# A nanobody against SdpR, substitution by substitution

The target is SdpR, a bacterial transcriptional repressor. The binding site is a partly hydrophobic patch formed by helices and adjoining loops, with charged side chains alongside.

Target sequence: MDESTLMRIAKAIADPTRFAILKAIASREEISCGQLAELFPIAQATVSHHLNVLMNAGLVEMRKQGQHHYFRLQRKAVRLFGEWLLRSLAAEAPDTQATSAHVSRENIPSEGG

Starting nanobody: DVQLQESGGGSVQAGGSLTLSCTASGLTKFISYMGWYRQAPGKERELIATITAKGTAKYKDSVQGRFIITRDNTGDNTKSTVTLQMNRLKPEDTAVYYCNTYDILLGEDTWGQGTRVTVSS

Modelled complex:
């Protein structure tokens, strides 16, 4: 997962309405736009807009069945984003830098000495 | 904050009807469900009816066809009245009935104080 995709995901989930829609999708195997619109006091066209943003971020996949569109969560994308977030921001503080101190170049060993 | 107030509980003979009412305030667009739970003496609280923001109702099998949930949202949807029309009541319907909201953004329930319904044979 490249950096531009990670940033697109971050932007997609930053909207409270869009995140709530994403949670509704996550609570089911699949859900239609009409079913999503039942959960919120917003127009179905507004739900469709949020779904397009989520699909463009790779968080939601759409499947057609007749005239109905069904949406499901891309759980791998969510997991990869979460792992990246934890690795980037929730890792232990740098004062436990045994590995970085170990690779320091300031102590250049002499060749034979 | 969401605030809920139930009314309409009381005593009725089997076969009778009661209407429960719940007035809600402080609602946000993230209140995706409202509903009624009940708790009979010595039993766990159980979900009996839900209604979505757009008014789609669902019922537990034991009350399907006898109970009707409706929701009337007012103004900018920050206030709502949810009713439960209970028909053909049975002694088994005796319980404390709780109004509930579910905020899907936060994943949190809010509960009313409950209203007691007693159905005598």
């Amino acid at each position: 997962m490249d950096e531009s995709t990670l940033m697109r995901i971050a932007k997609a989930i930053a909207d409270p309405t869009r995140f709530a829609i994403l949670k509704a999708i996550a609570s089911r195997e699949e859900i239609s736009c009409g079913q999503l619109a039942e959960l919120f006091p917003i127009a179905q066209a507004t739900v469709s807009h949020h779904l397009n943003v989520l699909m463009n971020a790779g968080l939601v996949e759409m499947r057609k069945q007749g005239q109905h569109h069904y949406f499901r969560l891309q759980r791998k994308a969510v997991r990869l984003f979460g792992e990246w977030l934890l690795r980037s921001l929730a890792a232990e503080a740098p004062d436990t830098q045994a590995t970085s101190a170990h690779v320091s170049r300031e102590n250049i060993p002499s060749e034979g000495g | 904050d969401v605030q809920l107030q139930e009314s309409g509980g009381g005593s009725v003979q089997a076969g009778g009807s009661l209407t429960l009412s719940c007035t809600a305030s402080g609602l946000t667009k993230f209140i995706s469900y409202m509903g009624w739970y009940r708790q009979a003496p010595g039993k766990e609280r159980e979900l009996i009816a839900t209604i979505t923001a757009k008014g789609t109702a669902k019922y537990k099998d034991s009350v399907q066809g006898r109970f009707i949930i409706t929701r009337d949202n007012t103004g900018d949807n920050t206030k709502s009245t949810v009713t439960l029309q209970m028909n053909r009541l049975k002694p088994e319907d005796t319980a404390v009935y709780y109004c509930n909201t579910y905020d899907i953004l936060l994943g949190e329930d809010t509960w009313g104080q409950g209203t007691r319904v007693t159905v005598s044979s």

All structures and changes in binding described here are computed, not measured. Numbering is sequential along each chain and follows no antibody scheme. Substitutions are always in the binder, and each variant is compared with the parent sequence, the best design up to that point.

## Ala53 to Leu, Lys54 to Tyr

Would you keep this CDR2 variant or drop it?

Result: Drop it; predicted binding suffers greatly. No reliable complex emerges. In the parent, Ala53 rests on target Phe40, while Lys54 hydrogen-bonds to the backbone of target Ala37, Phe40 and Ile42. Tyrosine probably cannot reproduce those bonds, though Leu53 may share the blame.

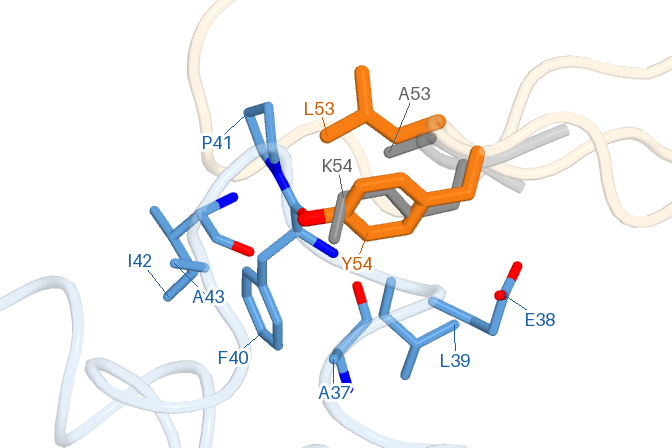
Lys54 to Tyr and Ala53 to Leu, overlaid on the parent's pose near target Ala37 to Ala43, with old side chains gray, new ones orange and target residues blue. In every panel, a dashed line is a polar contact in that particular model; the text goes by what most predictions agree on, which may be fewer bonds.

## Ser32 to Gly

Does this CDR1 variant enhance binding?

Result: No, predicted binding is essentially unaltered, so the parent stays. Either residue only grazes target Leu39. Binder Ile104 trades contact with target Ala24 for Ala20 and Leu39, with no apparent net benefit.

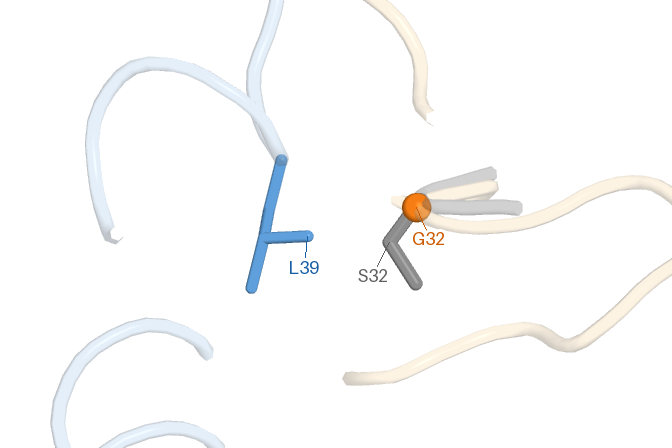
Ser32 to Gly beside target Leu39.

## Gly55 to Val, Leu105 to Phe, Leu106 to Gly

How do these CDR2 and CDR3 substitutions affect complex formation?

Result: It is predicted to be strongly disfavoured, and the variant is dropped. The model cannot place it with confidence. Parent Leu105 lies against target Pro16, Phe19 and Ala20, where a rigid ring may fit poorly. Gly55 and Leu106 are peripheral, but exchanging glycines could also reshape both loops.

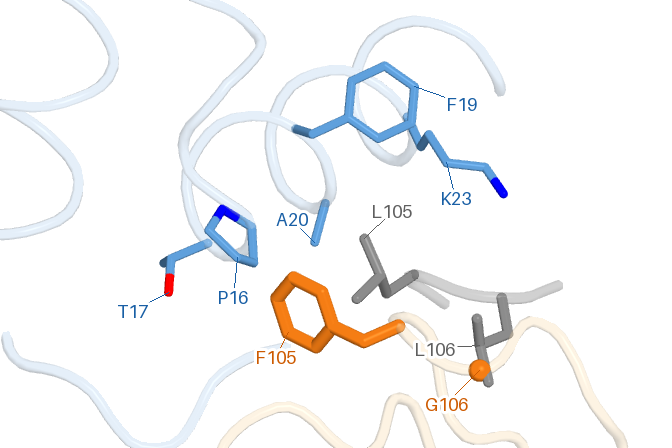
Leu105 to Phe and Leu106 to Gly, overlaid on the parent's pose near target Pro16, Phe19, Ala20 and Lys23.

## Ala53 to Tyr, Glu108 to Arg

Would this variant bind better or worse than the parent?

Result: Far better, by prediction, and both substitutions are carried forward. Where alanine packed against target Phe40 alone, Tyr53 spans Leu39, Phe40 and Pro41, a hydrophobic surface suited to a ring. Binder framework residue Asn77 also reaches that proline. Position 108 in CDR3 makes no lasting contact either way, so tyrosine is the likelier contributor, though it is not tested alone.

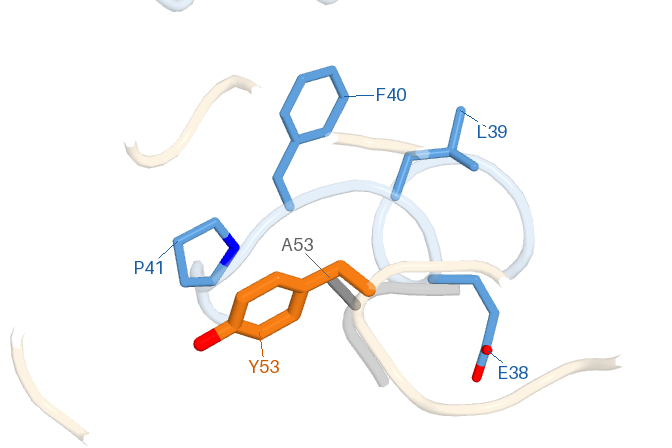
Ala53 to Tyr with target Glu38, Leu39, Phe40 and Pro41.

## Ser32 to Gly, alongside Tyr53 and Arg108

Would you keep this substitution or drop it in the current parent?

Result: Keep it; predicted binding improves. Ser32 now presses on target Leu39, whereas glycine only brushes it. Binder Phe30 gains target Phe40, and Ile104 gains Ala20 and Leu39 while losing its backbone hydrogen bond to Lys23. Removing the side chain may let these neighbours settle, a benefit that seems to depend on context.

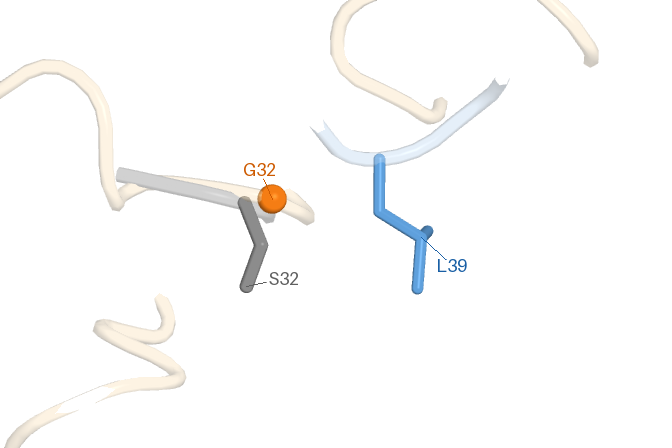
Ser32 to Gly next to target Leu39.

## Lys29 to Leu, Tyr53 to Ala, Thr56 to Ser

Does this CDR1 and CDR2 variant enhance binding?

Result: No, predicted binding falls sharply, and the parent stays. No trustworthy pose is found. In the parent, Lys29 and Tyr53 both contact target Pro41, and Thr56 hydrogen-bonds to Glu38. Losing the tyrosine ring is a plausible cause, but the effects cannot be separated.

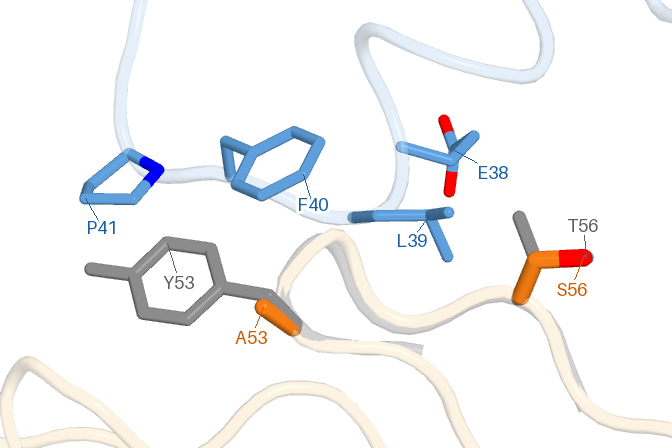
Tyr53 to Ala and Thr56 to Ser, overlaid on the parent's pose near target Glu38 to Pro41.

## Gly32 to Trp, Ile104 to Trp

What do these substitutions do to complex formation?

Result: It is predicted to be heavily disfavoured, so neither is kept. Trp32 takes up target Lys23, Ala24, Ser27, Leu39 and Phe40. Trp104 in CDR3 gives up isoleucine's hold on Ala20, Leu39 and Phe40 for Ser27, and binder Phe30 leaves target Pro16 and Thr17. The bulky rings seem to displace well-fitted packing.

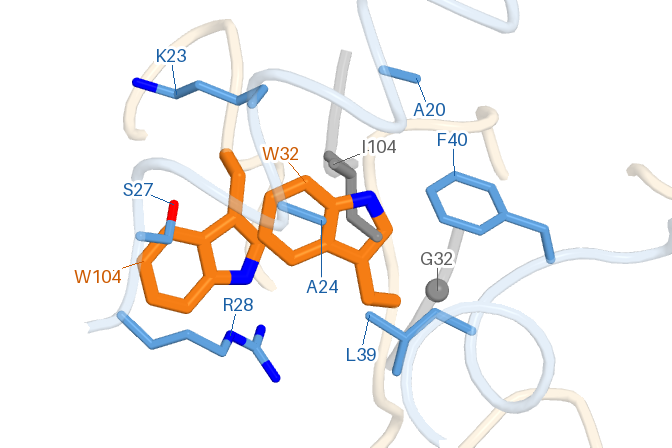
Gly32 to Trp and Ile104 to Trp among target Ala20, Lys23, Ala24, Ser27, Leu39 and Phe40.

## Ile104 to Val

Would this variant bind better or worse than the parent?

Result: Worse, according to the prediction, so isoleucine stays. Valine retains target Phe40 and picks up Ala24 but loses Ala20 and Leu39. One carbon smaller, it probably cannot bridge this hydrophobic patch as fully.

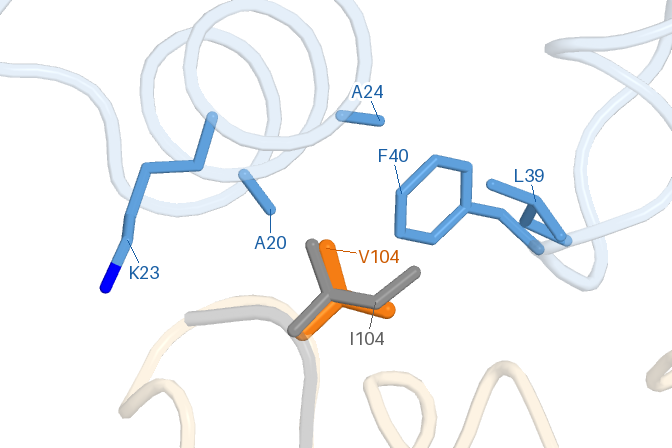
Ile104 to Val with target Ala20, Ala24, Leu39 and Phe40.

## Phe30 to Tyr, Tyr53 to Ala

Would you keep this variant or drop it?

Result: Drop it; binding is expected to suffer badly. Its placement on the target is uncertain. Parent Phe30 in CDR1 nestles among target Pro16, Thr17, Ala20 and Phe40, where a hydroxyl may be unwelcome. Removing Tyr53 from the Leu39 to Pro41 surface could equally explain the loss.

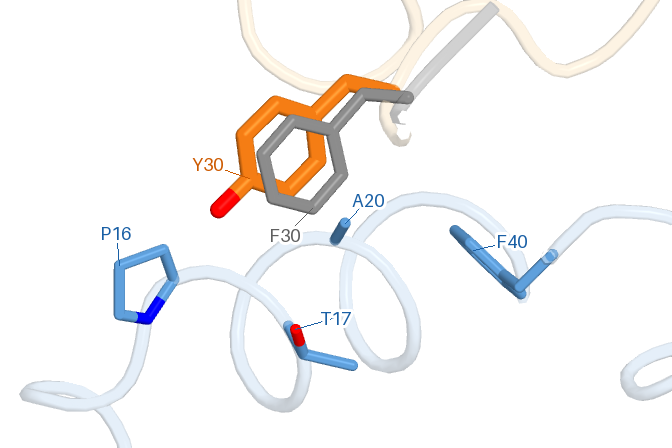
Phe30 to Tyr, overlaid on the parent's pose near target Pro16, Thr17, Ala20 and Phe40.

## Gly32 to Trp, Lys54 to Tyr

Does this variant enhance binding?

Result: No, predicted binding is greatly reduced, and it is discarded. No dependable pose forms. Tryptophan may crowd the spot beside target Leu39, while tyrosine removes the amino group that suits the backbone carbonyls of target Ala37, Phe40 and Ile42. Either could be responsible.

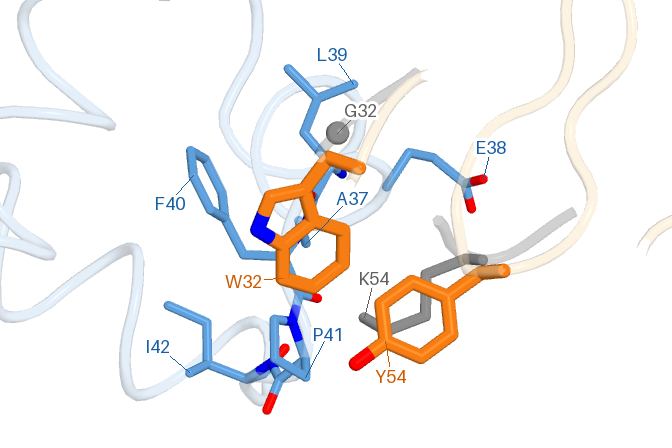
Lys54 to Tyr and Gly32 to Trp, overlaid on the parent's pose near target Ala37 to Ile42.

## Tyr33 to Met, Lys54 to Leu, Thr56 to Arg

How does complex formation respond to these substitutions?

Result: It is predicted to be much less favourable, so the parent stands. The variant finds no convincing position. In the parent, Tyr33 in CDR1 lies on target Leu39 and hydrogen-bonds to Arg28, Thr56 bonds to Glu38, and Lys54 engages the target backbone. Leucine's side chain cannot hydrogen-bond, which may contribute, but all these anchors change together.

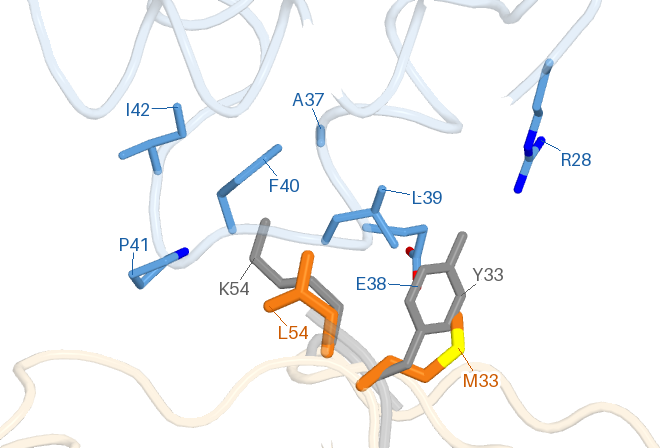
Lys54 to Leu and Tyr33 to Met, overlaid on the parent's pose near target Arg28 and Ala37 to Ile42.

## Thr56 to Ser, Lys58 to Asp, Gly107 to Ser

Would this variant bind better or worse than the parent?

Result: Better, in the model, and all three substitutions are carried forward. Ser107 in CDR3 hydrogen-bonds to target Lys23, which glycine only skimmed. Ser56 replaces threonine's bond to target Glu38 with packing and a backbone-mediated bond, while position 58 in CDR2 makes no stable contact. The new Lys23 bond may help, but no substitution is isolated.

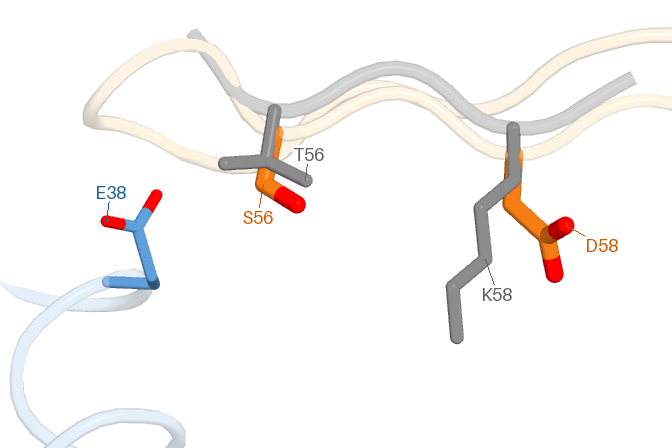
Thr56 to Ser and Lys58 to Asp, with target Glu38.

## Tyr102 to Ala

Would you keep this CDR3 variant or drop it?

Result: Drop it; predicted binding suffers. Neither residue touches the target consistently, so contacts do not explain this. The ring might support the loop's shape.

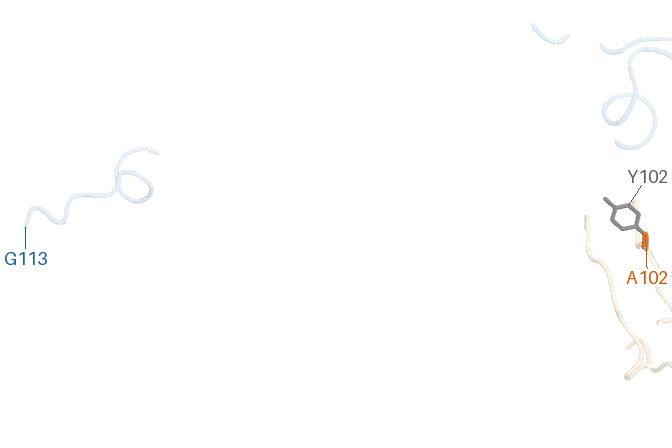
Tyr102 to Ala, with target Gly113.

## Gly32 to Phe, Gly55 to Arg, Asp109 to Ser

Does this variant enhance binding?

Result: No, computed binding drops steeply, and the parent stays. Phe32 packs against target Ala24 and Leu39, Arg55 loses glycine's faint contact with Glu38, and position 109 remains unengaged. Binder Phe30 leaves target Phe40, while Thr52 and Tyr53 each lose a hydrogen bond to target Glu38. Added bulk at 32 or 55 may pry CDR2 loose.

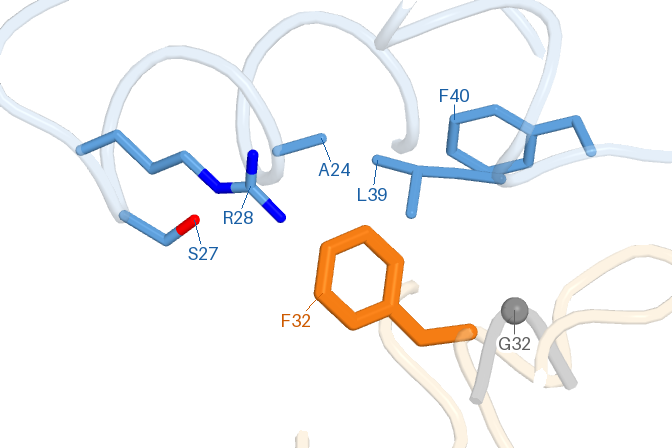
Gly32 to Phe near target Ala24, Leu39 and Phe40.

## Tyr33 to Met, Asn100 to Asp, Ile104 to Pro

What outcome do you expect for complex formation?

Result: It is predicted to be strongly disfavoured, and nothing is kept. No credible pose is obtained. Parent Ile104 covers target Ala20, Ala24, Leu39 and Phe40; proline has less reach and may distort CDR3. Tyr33's packing on target Leu39 is also at stake, while Asn100 has no steady contact. The cause remains unresolved.

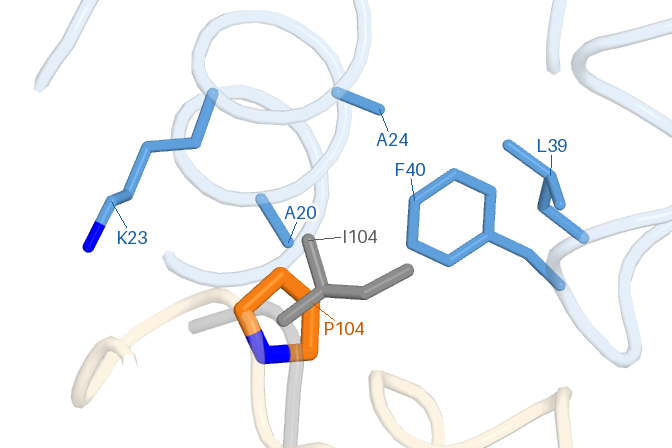
Ile104 to Pro with target Ala20, Ala24, Leu39 and Phe40.

## Asp109 to Asn

Would this CDR3 variant bind better or worse than the parent?

Result: Neither; predicted binding is about the same, and aspartate stays. Neither residue holds on to the target, so this charge appears unimportant. Binder Leu105 loses contact with target Phe19 at no evident cost.

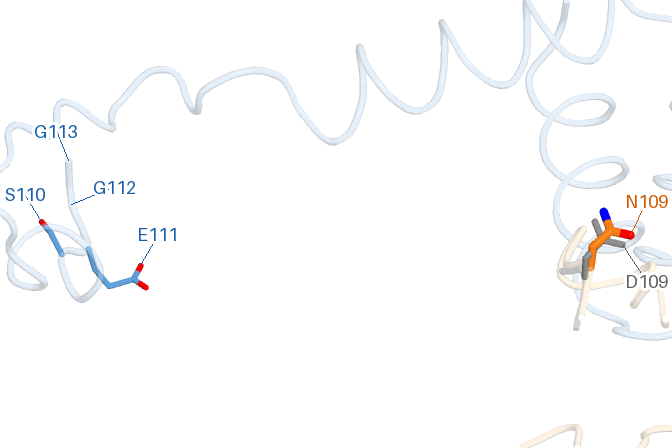
Asp109 to Asn, with target Ser110 to Gly113.

## Phe30 to Asn

Would you keep this variant or drop it?

Result: Drop it; predicted binding suffers severely. Phenylalanine packs against target Pro16, Thr17, Ala20 and Phe40, whereas asparagine only grazes the last two. The small polar side chain probably leaves this patch underfilled, and hydrogen bonds gained in CDR2 do not compensate.

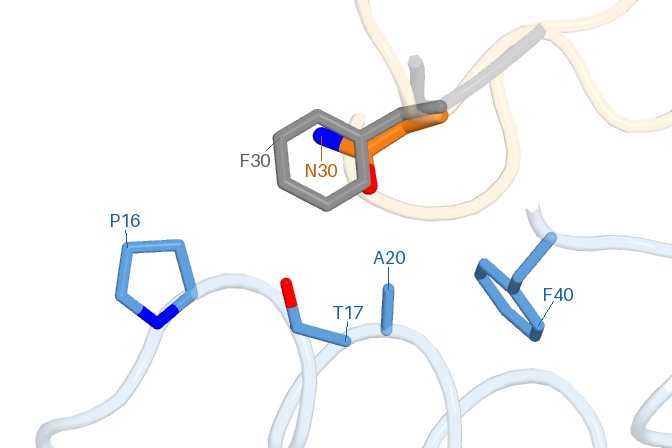
Phe30 to Asn with target Pro16, Thr17, Ala20 and Phe40.

## The overall best design

The best design carries Ser32 to Gly, Ala53 to Tyr, Thr56 to Ser, Lys58 to Asp, Gly107 to Ser and Glu108 to Arg. It is predicted to bind far better than the starting nanobody, with a confidently modelled interface.

Final sequence: DVQLQESGGGSVQAGGSLTLSCTASGLTKFIGYMGWYRQAPGKERELIATITYKGSADYKDSVQGRFIITRDNTGDNTKSTVTLQMNRLKPEDTAVYYCNTYDILLSRDTWGQGTRVTVSS

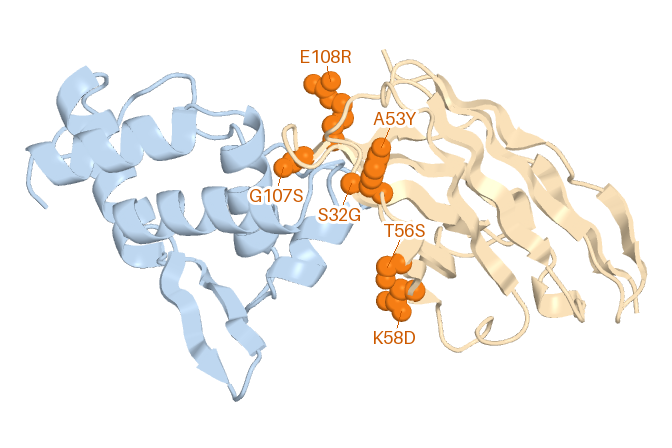
The final complex, with the target pale blue, the binder pale orange and side chains that differ from the start as orange spheres.

## What SdpR wants from a binder

The predictions favour fitted hydrophobic side chains over target Pro16 to Ala24 and Leu39 to Pro41. Binder Phe30 and Ile104 have the clearest support, since single substitutions at each weaken predicted binding. Tyr53 and Leu105 extend that packing, and glycine at 32 appears to leave it room.

Around this core, they favour hydrogen-bonding partners: binder Lys54 for the target backbone at Ala37 and Ile42, Thr52 and Ser56 for target Glu38, and Ser107 for target Lys23. These roles are inferred from contacts and combined substitutions.

The predictions argue against a small polar residue at binder position 30, a shorter side chain at 104, and trimming Tyr102 to alanine despite its lack of steady contact. Large rings at 32, replacement of Lys54 and a return to Ala53 also look best avoided, although each is tested only alongside other changes.